# Fitting a minibinder to cyclic pyranopterin monophosphate synthase

The starting design is a 63-residue minibinder that lays its first strand alongside a strand of its target, bacterial cyclic pyranopterin monophosphate synthase, and rests its helix against a target helix. All structures and binding outcomes here are computed rather than measured.

Target sequence: MVDVGDKPPTKRVALAMGRIELPPEVLRDVLAGRIPKGDVLAVAQVAGIMGAKLTPQLVPLCHPLPGLEGVDIRLEAGEGEIIVYAEVRCTGKTGVEMEAMTACAAALLAVYDMCKSRAPGAAIREIVLLAKEGGKSGRWTRNRG

Starting binder: MKRRFYVSRLKYNFDGDFDDLDSDSGFELEYYVSEDFEDPEDFKPSEKSLKLIKKLLKKVREV

Computed backbone of the complex, before any changes:
């Protein structure tokens, strides 16, 4: 086991992806701005940013990262689903893969919450790490395409 | 083969200042449709969406 307590802070990046399935008619209403609670995509993106920030409160063994610098939330909507990509950047002693994955989770829960009256059967199907970079291990990427 | 899906992207910097009307605020919002981006005005965020994002991002900073 490598001791990380004496490591200098370095630039760290992680990219995660998540996916929620929605009935196509509900998705059309999301894109047309017809969801009564408001702009689903805007709310979900901010929820993702909040999720990244609050990760230590949700994942108890994840240490706080005072060096969070930015979060990039991209939502792709079409064909009965919304896909979220979350990229998190920091300068720190540990990586940000948990922040990226938590951002995806929070964004998708916000989508669910805003759509649930029309689509209680909406389903979050996956949350996965796609890539991380920084620290001693260098770059890791998911090979499944 | 071309596929169309709606894309929304919010880039947020924790050090940014978005309370001002300055164009260098701490976030950027982009809307577009992949493959068929023919009219840029159809893909601009609405003023309502920008106001909502700013309101919610203030809550992020307060936590």
């Amino acid at each position: 086991m490598v001791d990380v307590g004496d490591k200098p802070p370095t630039k760290r990046v992680a990219l995660a992806m998540g996916r929620i399935e929605l009935p196509p008619e509900v998705l059309r209403d999301v894109l047309a701005g017809r969801i009564p609670k408001g702009d689903v995509l805007a709310v979900a993106q901010v929820a993702g940013i909040m999720g990244a920030k609050l990760t230590p409160q949700l994942v108890p063994l994840c240490h706080p990262l005072p060096g969070l610098e930015g979060v990039d939330i991209r939502l792709e909507a079409g064909e009965g689903e919304i896909i979220v990509y979350a990229e998190v950047r920091c300068t720190g002693k540990t990586g940000v893969e948990m922040e990226a994955m938590t951002a995806c989770a929070a964004a998708l829960l916000a989508v669910y919450d805003m759509c649930k009256s029309r689509a209680p059967g909406a389903a979050i199907r996956e949350i996965v790490l796609l890539a991380k970079e920084g620290g001693k291990s260098g770059r890791w990427t998911r090979n499944r395409g | 083969m071309k596929r169309r899906f709606y894309v929304s992207r919010l880039k947020y910097n924790f050090d940014g200042d978005f309370d001002d009307l300055d164009s260098d605020s701490g976030f950027e919002l982009e809307y577009y449709v992949s493959e068929d981006f023919e009219d840029p005005e159809d893909f601009k965020p609405s003023e309502k969406s920008l106001k909502l994002i700013k309101k919610l991002l203030k809550k992020v900073r307060e936590v």

Target residues are always labelled as such; all others belong to the binder. Tyr6, Ser8, Leu10, Tyr12 and Phe14 form backbone hydrogen bonds with target Ala77, Leu75, Ile73, Val71 and Glu69, respectively. On the binder's helix, Ile53, Leu56, Leu57 and Val60 cover a nonpolar patch formed by target Ala42, Val43, Val46 and Met50.

Each trial mutates the running best, and its mutations carry forward only if predicted binding improves.

## Trial 1

Does V7T+I53L+L57S make this a better or a worse binder?

Result: A worse binder, by prediction. Thr7 still lies against target Arg74 and Glu76, and Leu53 against target Ala42. Ser57, however, gives up target Val46, and Val60 loses target Met50. Although Phe27 gains contact with this nonpolar patch, a small polar serine probably covers it poorly.

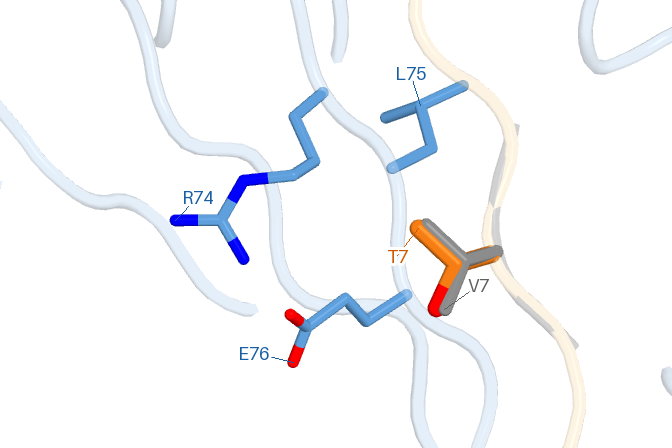
V7T beside target Arg74, Leu75 and Glu76, with the old side chain gray, the new one orange and target residues blue. Throughout, dashed lines are the polar contacts of just the one model drawn; the text follows the consensus of the predictions, so the two can differ.

## Trial 2

After I53V+L57Q+K59R, does the binder hold the target more or less avidly?

Result: Less avidly, the prediction suggests. The variant cannot be placed reliably, so its contacts are unknown. Shortening Ile53 beside target Ala42 and making Leu57 polar beside target Val46 may loosen the helix, whereas Lys59 only grazes target Met50 to begin with.

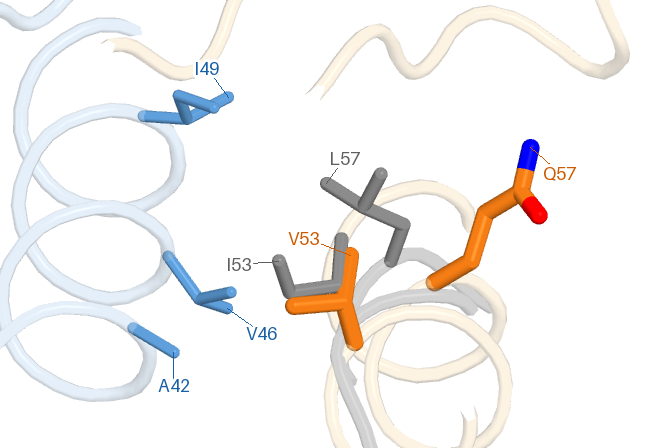
I53V and L57Q with target Ala42, Val46 and Ile49.

## Trial 3

How does F5Y+S8Q change affinity for the target?

Result: It raises predicted affinity, and this variant becomes the running best. Gln8 preserves serine's hydrogen bonds to target Gln45 and Leu75 while its longer side chain reaches target Leu41. Phe43 also meets target Leu31. Tyr5 merely brushes target Glu76, where phenylalanine rests against it. Glutamine's reach is a plausible benefit, but neither mutation is tested alone.

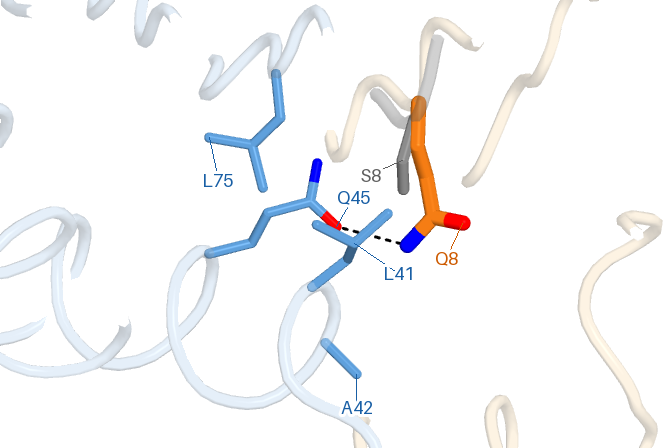
S8Q with target Leu41, Ala42, Gln45 and Leu75.

## Trial 4

Does V7Y+D15R+V60H show enhanced affinity over the running best?

Result: No, predicted affinity is greatly diminished, and no dependable binding arrangement emerges. Tyrosine may crowd Val7's place against target Arg74 and Glu76, and polar histidine may suit target Met50 less well than Val60 does. Asp15 has only a glancing contact with target Glu69 to lose.

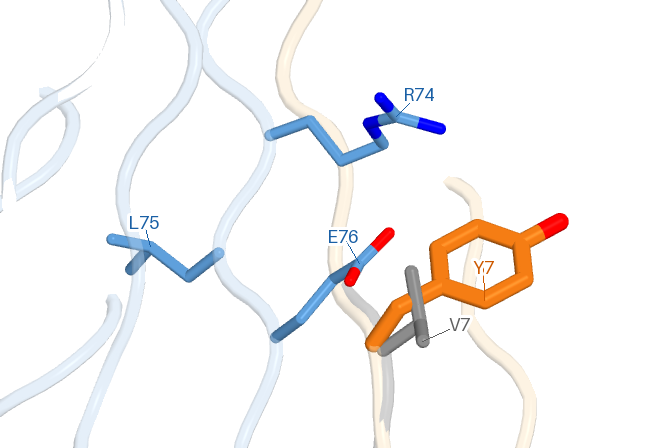
V7Y with target Arg74, Leu75 and Glu76.

## Trial 5

Would you expect a better or a worse binder from K11P+Y12W+F14Q?

Result: A far worse one is predicted, with its placement uncertain. Lys11 ordinarily contacts target Asp72, Tyr12 target Ile49, and Phe14 the surface around target Lys53 and Leu68. Proline tends to disrupt strands, tryptophan adds bulk and glutamine removes a ring, so any of them could contribute.

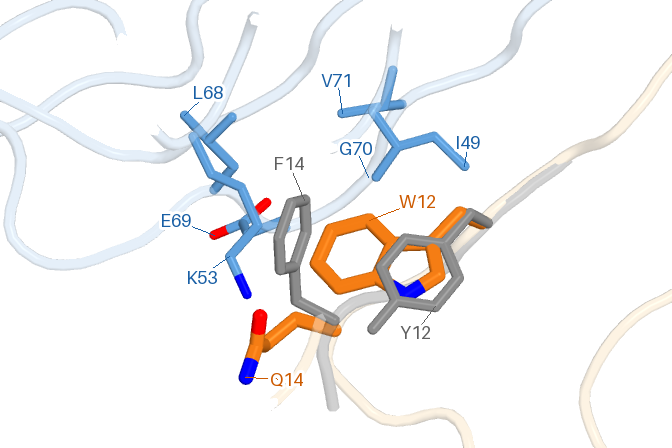
Y12W and F14Q with target Ile49, Lys53 and Leu68 through Val71.

## Trial 6

With R3P+Y5V+R61K, is binding more or less avid?

Result: Less avid, as modelled. Pro3 and Lys61, like the arginines they replace, scarcely reach target Glu79 and Lys53, respectively. Val5 settles against target Gly78, which tyrosine only skims. These contacts do not explain the decline.

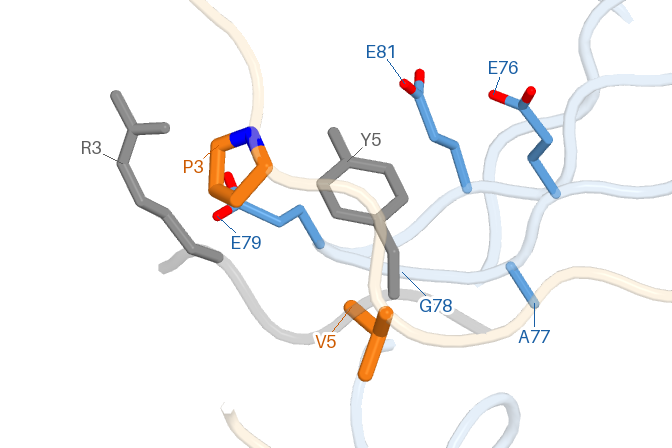
Y5V and R3P with target Glu76 through Glu79 and Glu81.

## Trial 7

What does R4I+Y6E+K11R do to affinity?

Result: It sharply lowers predicted affinity. Glu6 lies against target Arg74, abandoning tyrosine's contacts with target Leu31 and Leu41, and the backbone bond to target Ala77 passes to Tyr5. Phe43 also leaves target Leu31. Uncovering these leucines probably outweighs Ile4's new contacts with target Glu76 and Ile83. Arg11 gains a salt bridge to target Asp72 but approaches the positively charged target Arg89.

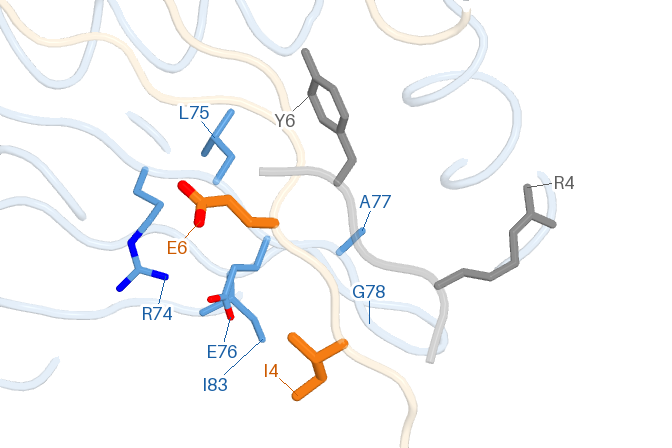
Y6E and R4I with target Arg74 through Gly78 and Ile83, the old binder overlaid on the new pose.

## Trial 8

Is affinity enhanced over the running best by R4V+D39G+P40K?

Result: Yes, computed affinity is enhanced, and all three mutations carry forward. Val4 nestles against target Glu76, whereas arginine hardly engages the target. Tyr5 gains a backbone hydrogen bond with target Ala77 and contact with target Gly78, suggesting firmer strand pairing. Positions 39 and 40 make no lasting target contact before or after, so any contribution from them is probably indirect.

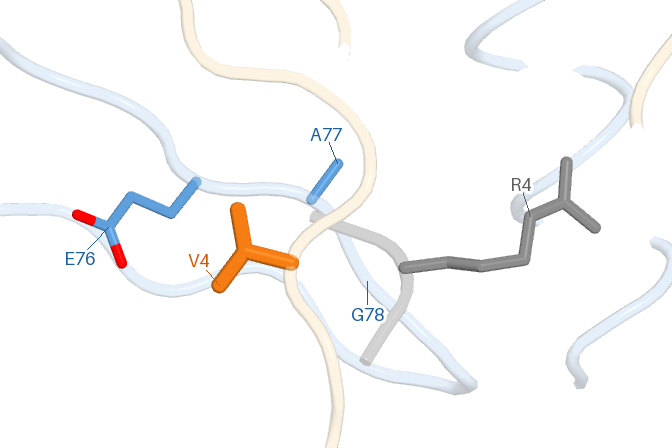
R4V with target Glu76, Ala77 and Gly78, the old binder overlaid on the new pose.

## Trial 9

Is the binder better or worse with K2S+K44N?

Result: Worse, in the prediction. Ser2 hydrogen-bonds to the backbone of target Glu79 but forfeits lysine's salt bridge with target Glu81. That may be a poor exchange, even though it removes a positive charge near target Arg19. Neither residue at position 44 engages the target consistently.

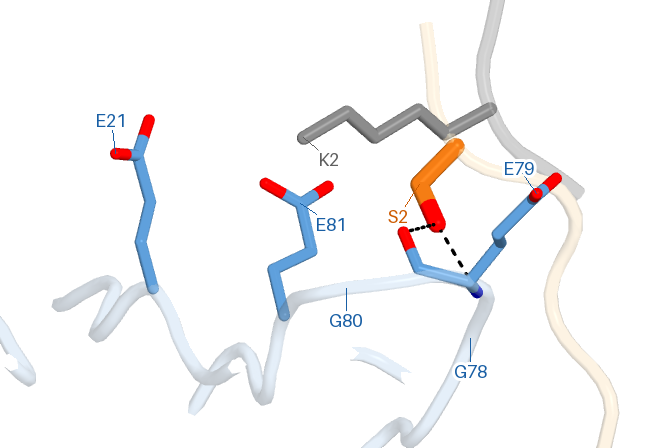
K2S with target Glu21 and Gly78 through Glu81.

## Trial 10

After Y5L+F14T+L29M, does the design bind more or less avidly?

Result: Much less avidly, as computed. Leu5 keeps the backbone pairing but loses tyrosine's hydrogen bond to target Glu79. Thr14 bonds to the backbone of target Leu68 and Glu69, yet lacks phenylalanine's contacts with target Lys53, Gly70 and Val71. Leu56 also loses target Val43. These losses probably matter more than position 29, which stays marginal to target Gln45.

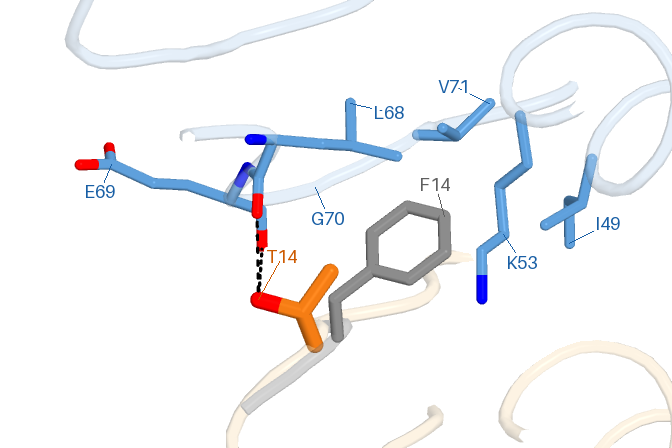
F14T with target Ile49, Lys53 and Leu68 through Val71.

## Trial 11

How does affinity respond to R9K+F14M+L57V?

Result: Predicted affinity falls steeply. Lys9 touches target Asp72 without arginine's salt bridge. Met14 retains target Lys53, Leu68 and Glu69 but misses target Gly70 and Val71. The shorter Val57 loses target Val46, and Val63 slips off target Met50. Even these conservative mutations appear to sacrifice useful shape and reach.

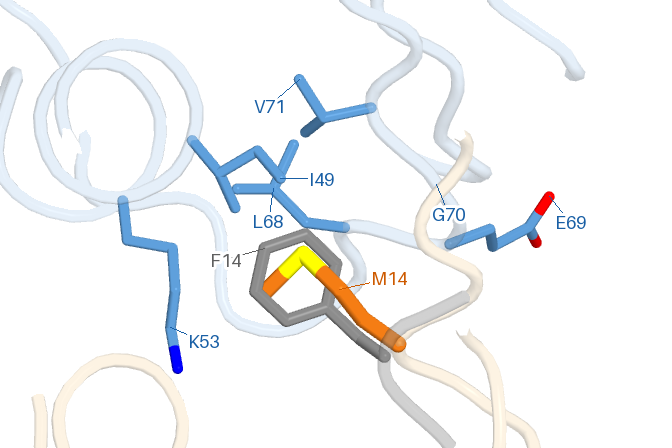
F14M with target Ile49, Lys53 and Leu68 through Val71.

## Trial 12

Does the R3E+F37Y+S49T variant surpass the running best in affinity?

Result: Yes, modelled affinity is enhanced, making it the new running best. Thr49 keeps serine's hydrogen bond to target Asp39, and position 37 still makes no persistent contact. Glu3 trades a backbone bond with target Glu79 for a close approach of like charges, normally unfavorable. The mutated residues' contacts leave the gain unexplained.

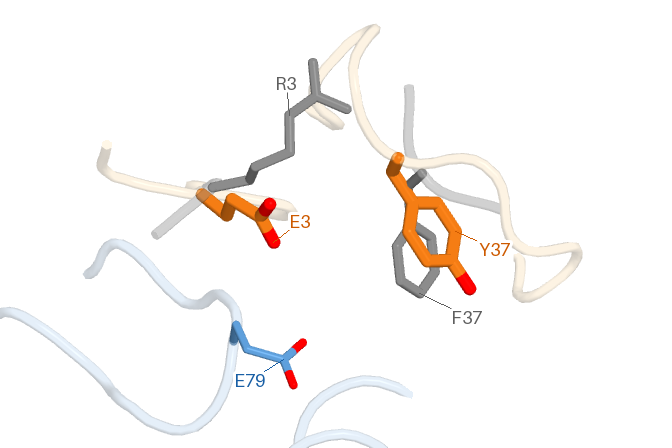
R3E and F37Y, shown with target Glu79.

## Trial 13

Does V4R+Q8S+Y12F yield a better or a worse binder?

Result: A much worse binder is predicted. Arg4 loses valine's contact with target Glu76, and Ser8 falls short of target Leu41. Also gone are Tyr5's backbone bond to target Ala77, Phe43's contact with target Leu31 and a salt bridge from Glu41 to target Arg34. Phe12 preserves tyrosine's contacts, so the two reversions are the likelier causes.

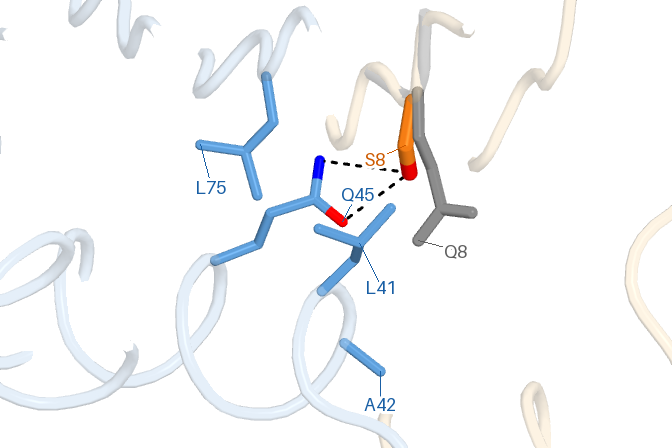
Q8S with target Leu41, Ala42, Gln45 and Leu75.

## Trial 14

Following E3G+L10F+F14A, is the target held more or less avidly?

Result: Far less avidly, by prediction, and the bound geometry is unresolved. Phenylalanine may be too bulky for Leu10's place against target Gln45 and Ile49, while Ala14 lacks the ring that spans target Lys53 and Val71. Gly3 removes a like charge near target Glu79, but any benefit is hidden.

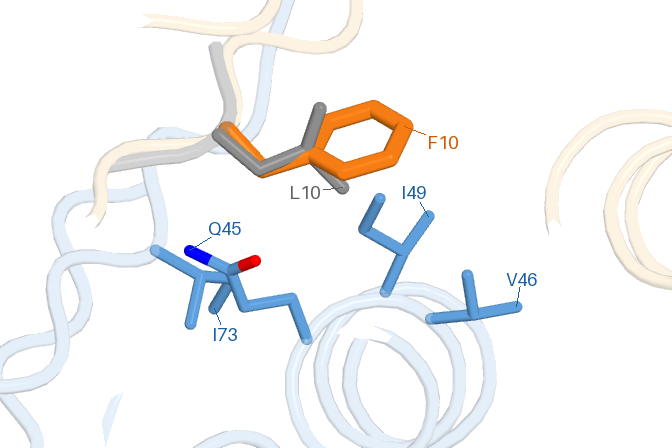
L10F with target Gln45, Val46, Ile49 and Ile73.

## Trial 15

Which way does V4R+Q8M+F43V move affinity?

Result: Computed affinity drops substantially. Met8 lies against target Leu41, Ala42 and Gln45 but loses glutamine's side-chain hydrogen bond to the last. Val43 loses target Leu31, Glu41 its bridge to target Arg34, and Leu57 a contact with target Ile49. Arg4's new salt bridges with target Glu76 and Glu81 apparently cannot compensate.

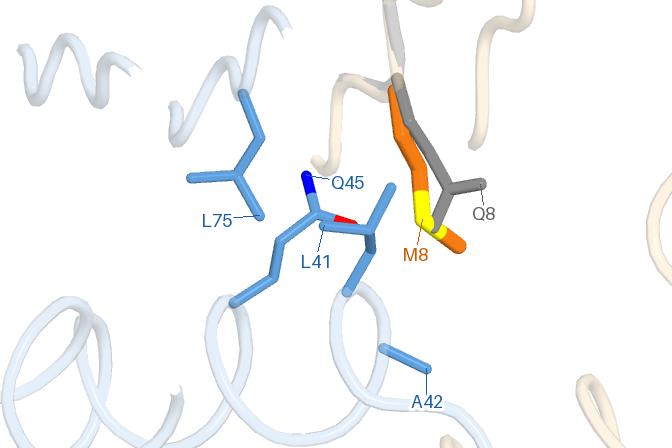
Q8M with target Leu41, Ala42, Gln45 and Leu75.

## Trial 16

Does Y12G+V60L+V63I enhance affinity relative to the running best?

Result: No, expected affinity is greatly diminished. Gly12 still pairs with target Val71 and adds a backbone bond to target Asp72, but has no side chain to cover target Ile49. Asn13 loses its hydrogen bond to target Arg89. The missing ring and a more flexible strand plausibly outweigh the added contact of Leu60 and Ile63 with target Lys53.

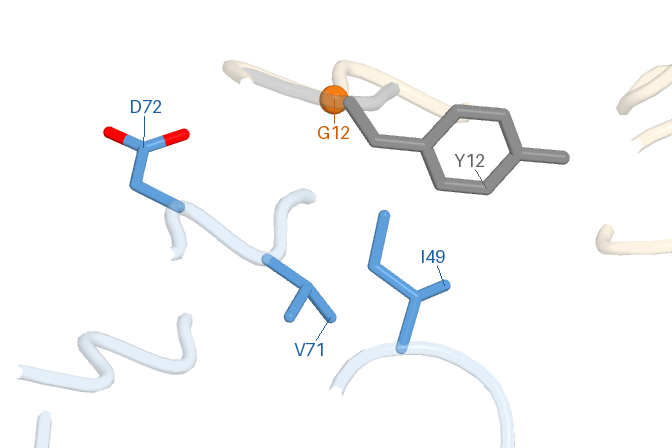
Y12G with target Ile49, Val71 and Asp72.

## Trial 17

Would you judge the Y5A+L56Y+L57I variant a better or a worse binder?

Result: Far worse, as modelled. Ala5 keeps its backbone bond but loses tyrosine's contacts with target Gly78 and Glu79. Tyr56 retains target Val46 but not target Val43, while Ile57 leaves target Val46 and only grazes target Ile49. Leucine's shape seems to suit this patch, although the loss at position 5 may matter too.

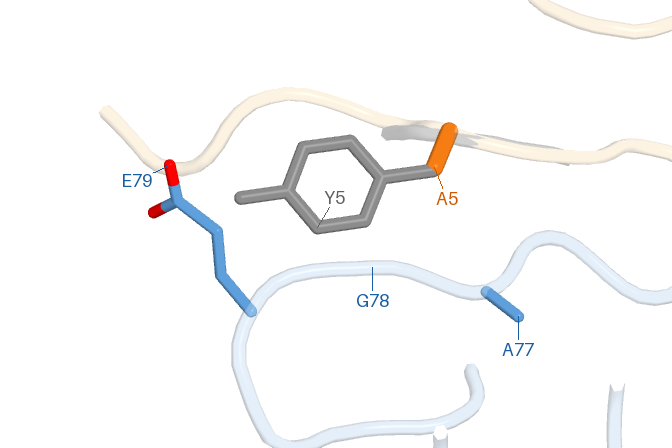
Y5A with target Ala77, Gly78 and Glu79.

## Trial 18

Does Y6F+F43Y+R61E make binding more or less avid?

Result: Less avid, according to the prediction. Phe6 preserves tyrosine's contacts, Tyr43 still meets target Leu31, and position 61 remains peripheral to target Lys53. The cost may be indirect: although Tyr37 gains target Leu31, Gln8 loses target Leu41 and Glu41 loses its bridge to target Arg34.

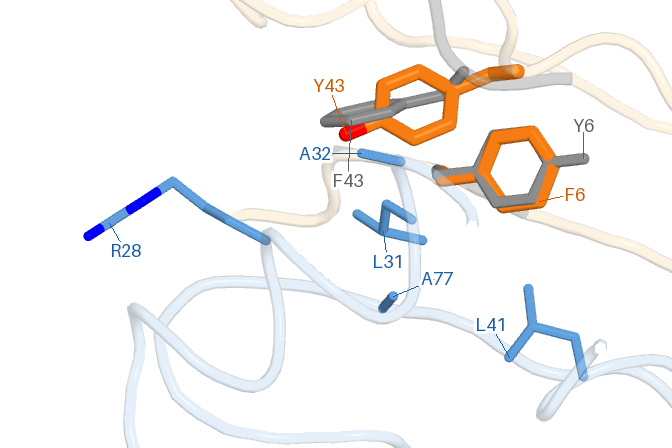
Y6F and F43Y with target Arg28, Leu31, Ala32, Leu41 and Ala77.

## Trial 19

How does K2S+P45Y affect affinity?

Result: It lowers predicted affinity. In this background, neither position holds a stable target contact before or after mutation. Elsewhere, Tyr37 and Lys44 engage target Leu31, but Gln8 loses target Leu41, Glu41 loses target Arg34 and Leu57 loses target Ile49. Replacing the rigid proline may rearrange the loop and shift the binder.

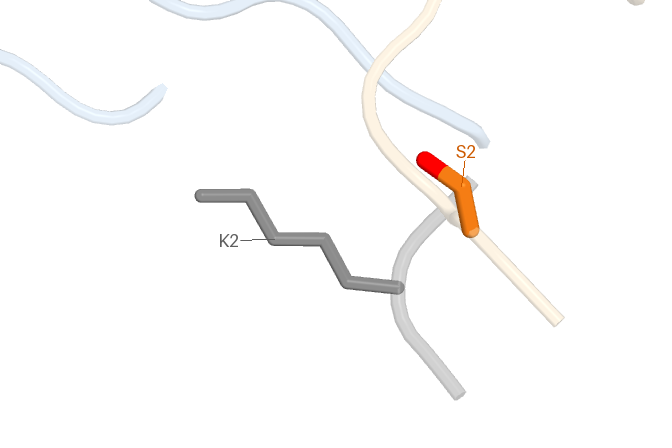
K2S with the old binder overlaid on the new pose and no target residue near enough to draw.

## The overall best design

The design from trial 12 is the overall best, with predicted binding far better than the start's. It carries R3E+R4V+F5Y+S8Q+F37Y+D39G+P40K+S49T.

Final binder: MKEVYYVQRLKYNFDGDFDDLDSDSGFELEYYVSEDYEGKEDFKPSEKTLKLIKKLLKKVREV

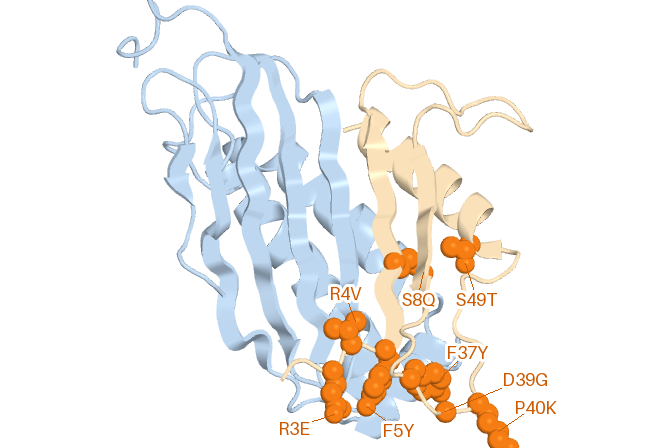
The whole final complex, with the target pale blue, the binder pale orange and side chains that differ from the start as orange spheres.

## What this target wants

Because the mutations come in groups, preferences at single positions are inferences. The predictions favor continuous backbone pairing from Tyr5 to Phe14, with side chains that fit the neighboring surface. That means compact Val4 against target Glu76, Tyr5 hydrogen-bonding to target Glu79, and an aromatic residue at position 6 over target Leu31 and Leu41. Gln8 offers both reach and a hydrogen bond to target Gln45, while Arg9 pairs with target Asp72. Leu10 and Tyr12 cover target Ile49, and Phe14's ring spans target Lys53 and Leu68 through Val71.

On the helix, the predictions favor aliphatic Ile53, Leu56, Leu57 and Val60 over the target's nonpolar patch, with a small hydroxyl side chain at position 49 for target Asp39. In the loop, they favor Phe43 against target Leu31 and Glu41 within reach of target Arg34.

They disfavor designs that put proline or glycine in the paired strand, add bulk at position 7 or 10, charge position 6, or replace Phe14 or Leu57. New salt bridges do not appear to repay lost nonpolar coverage.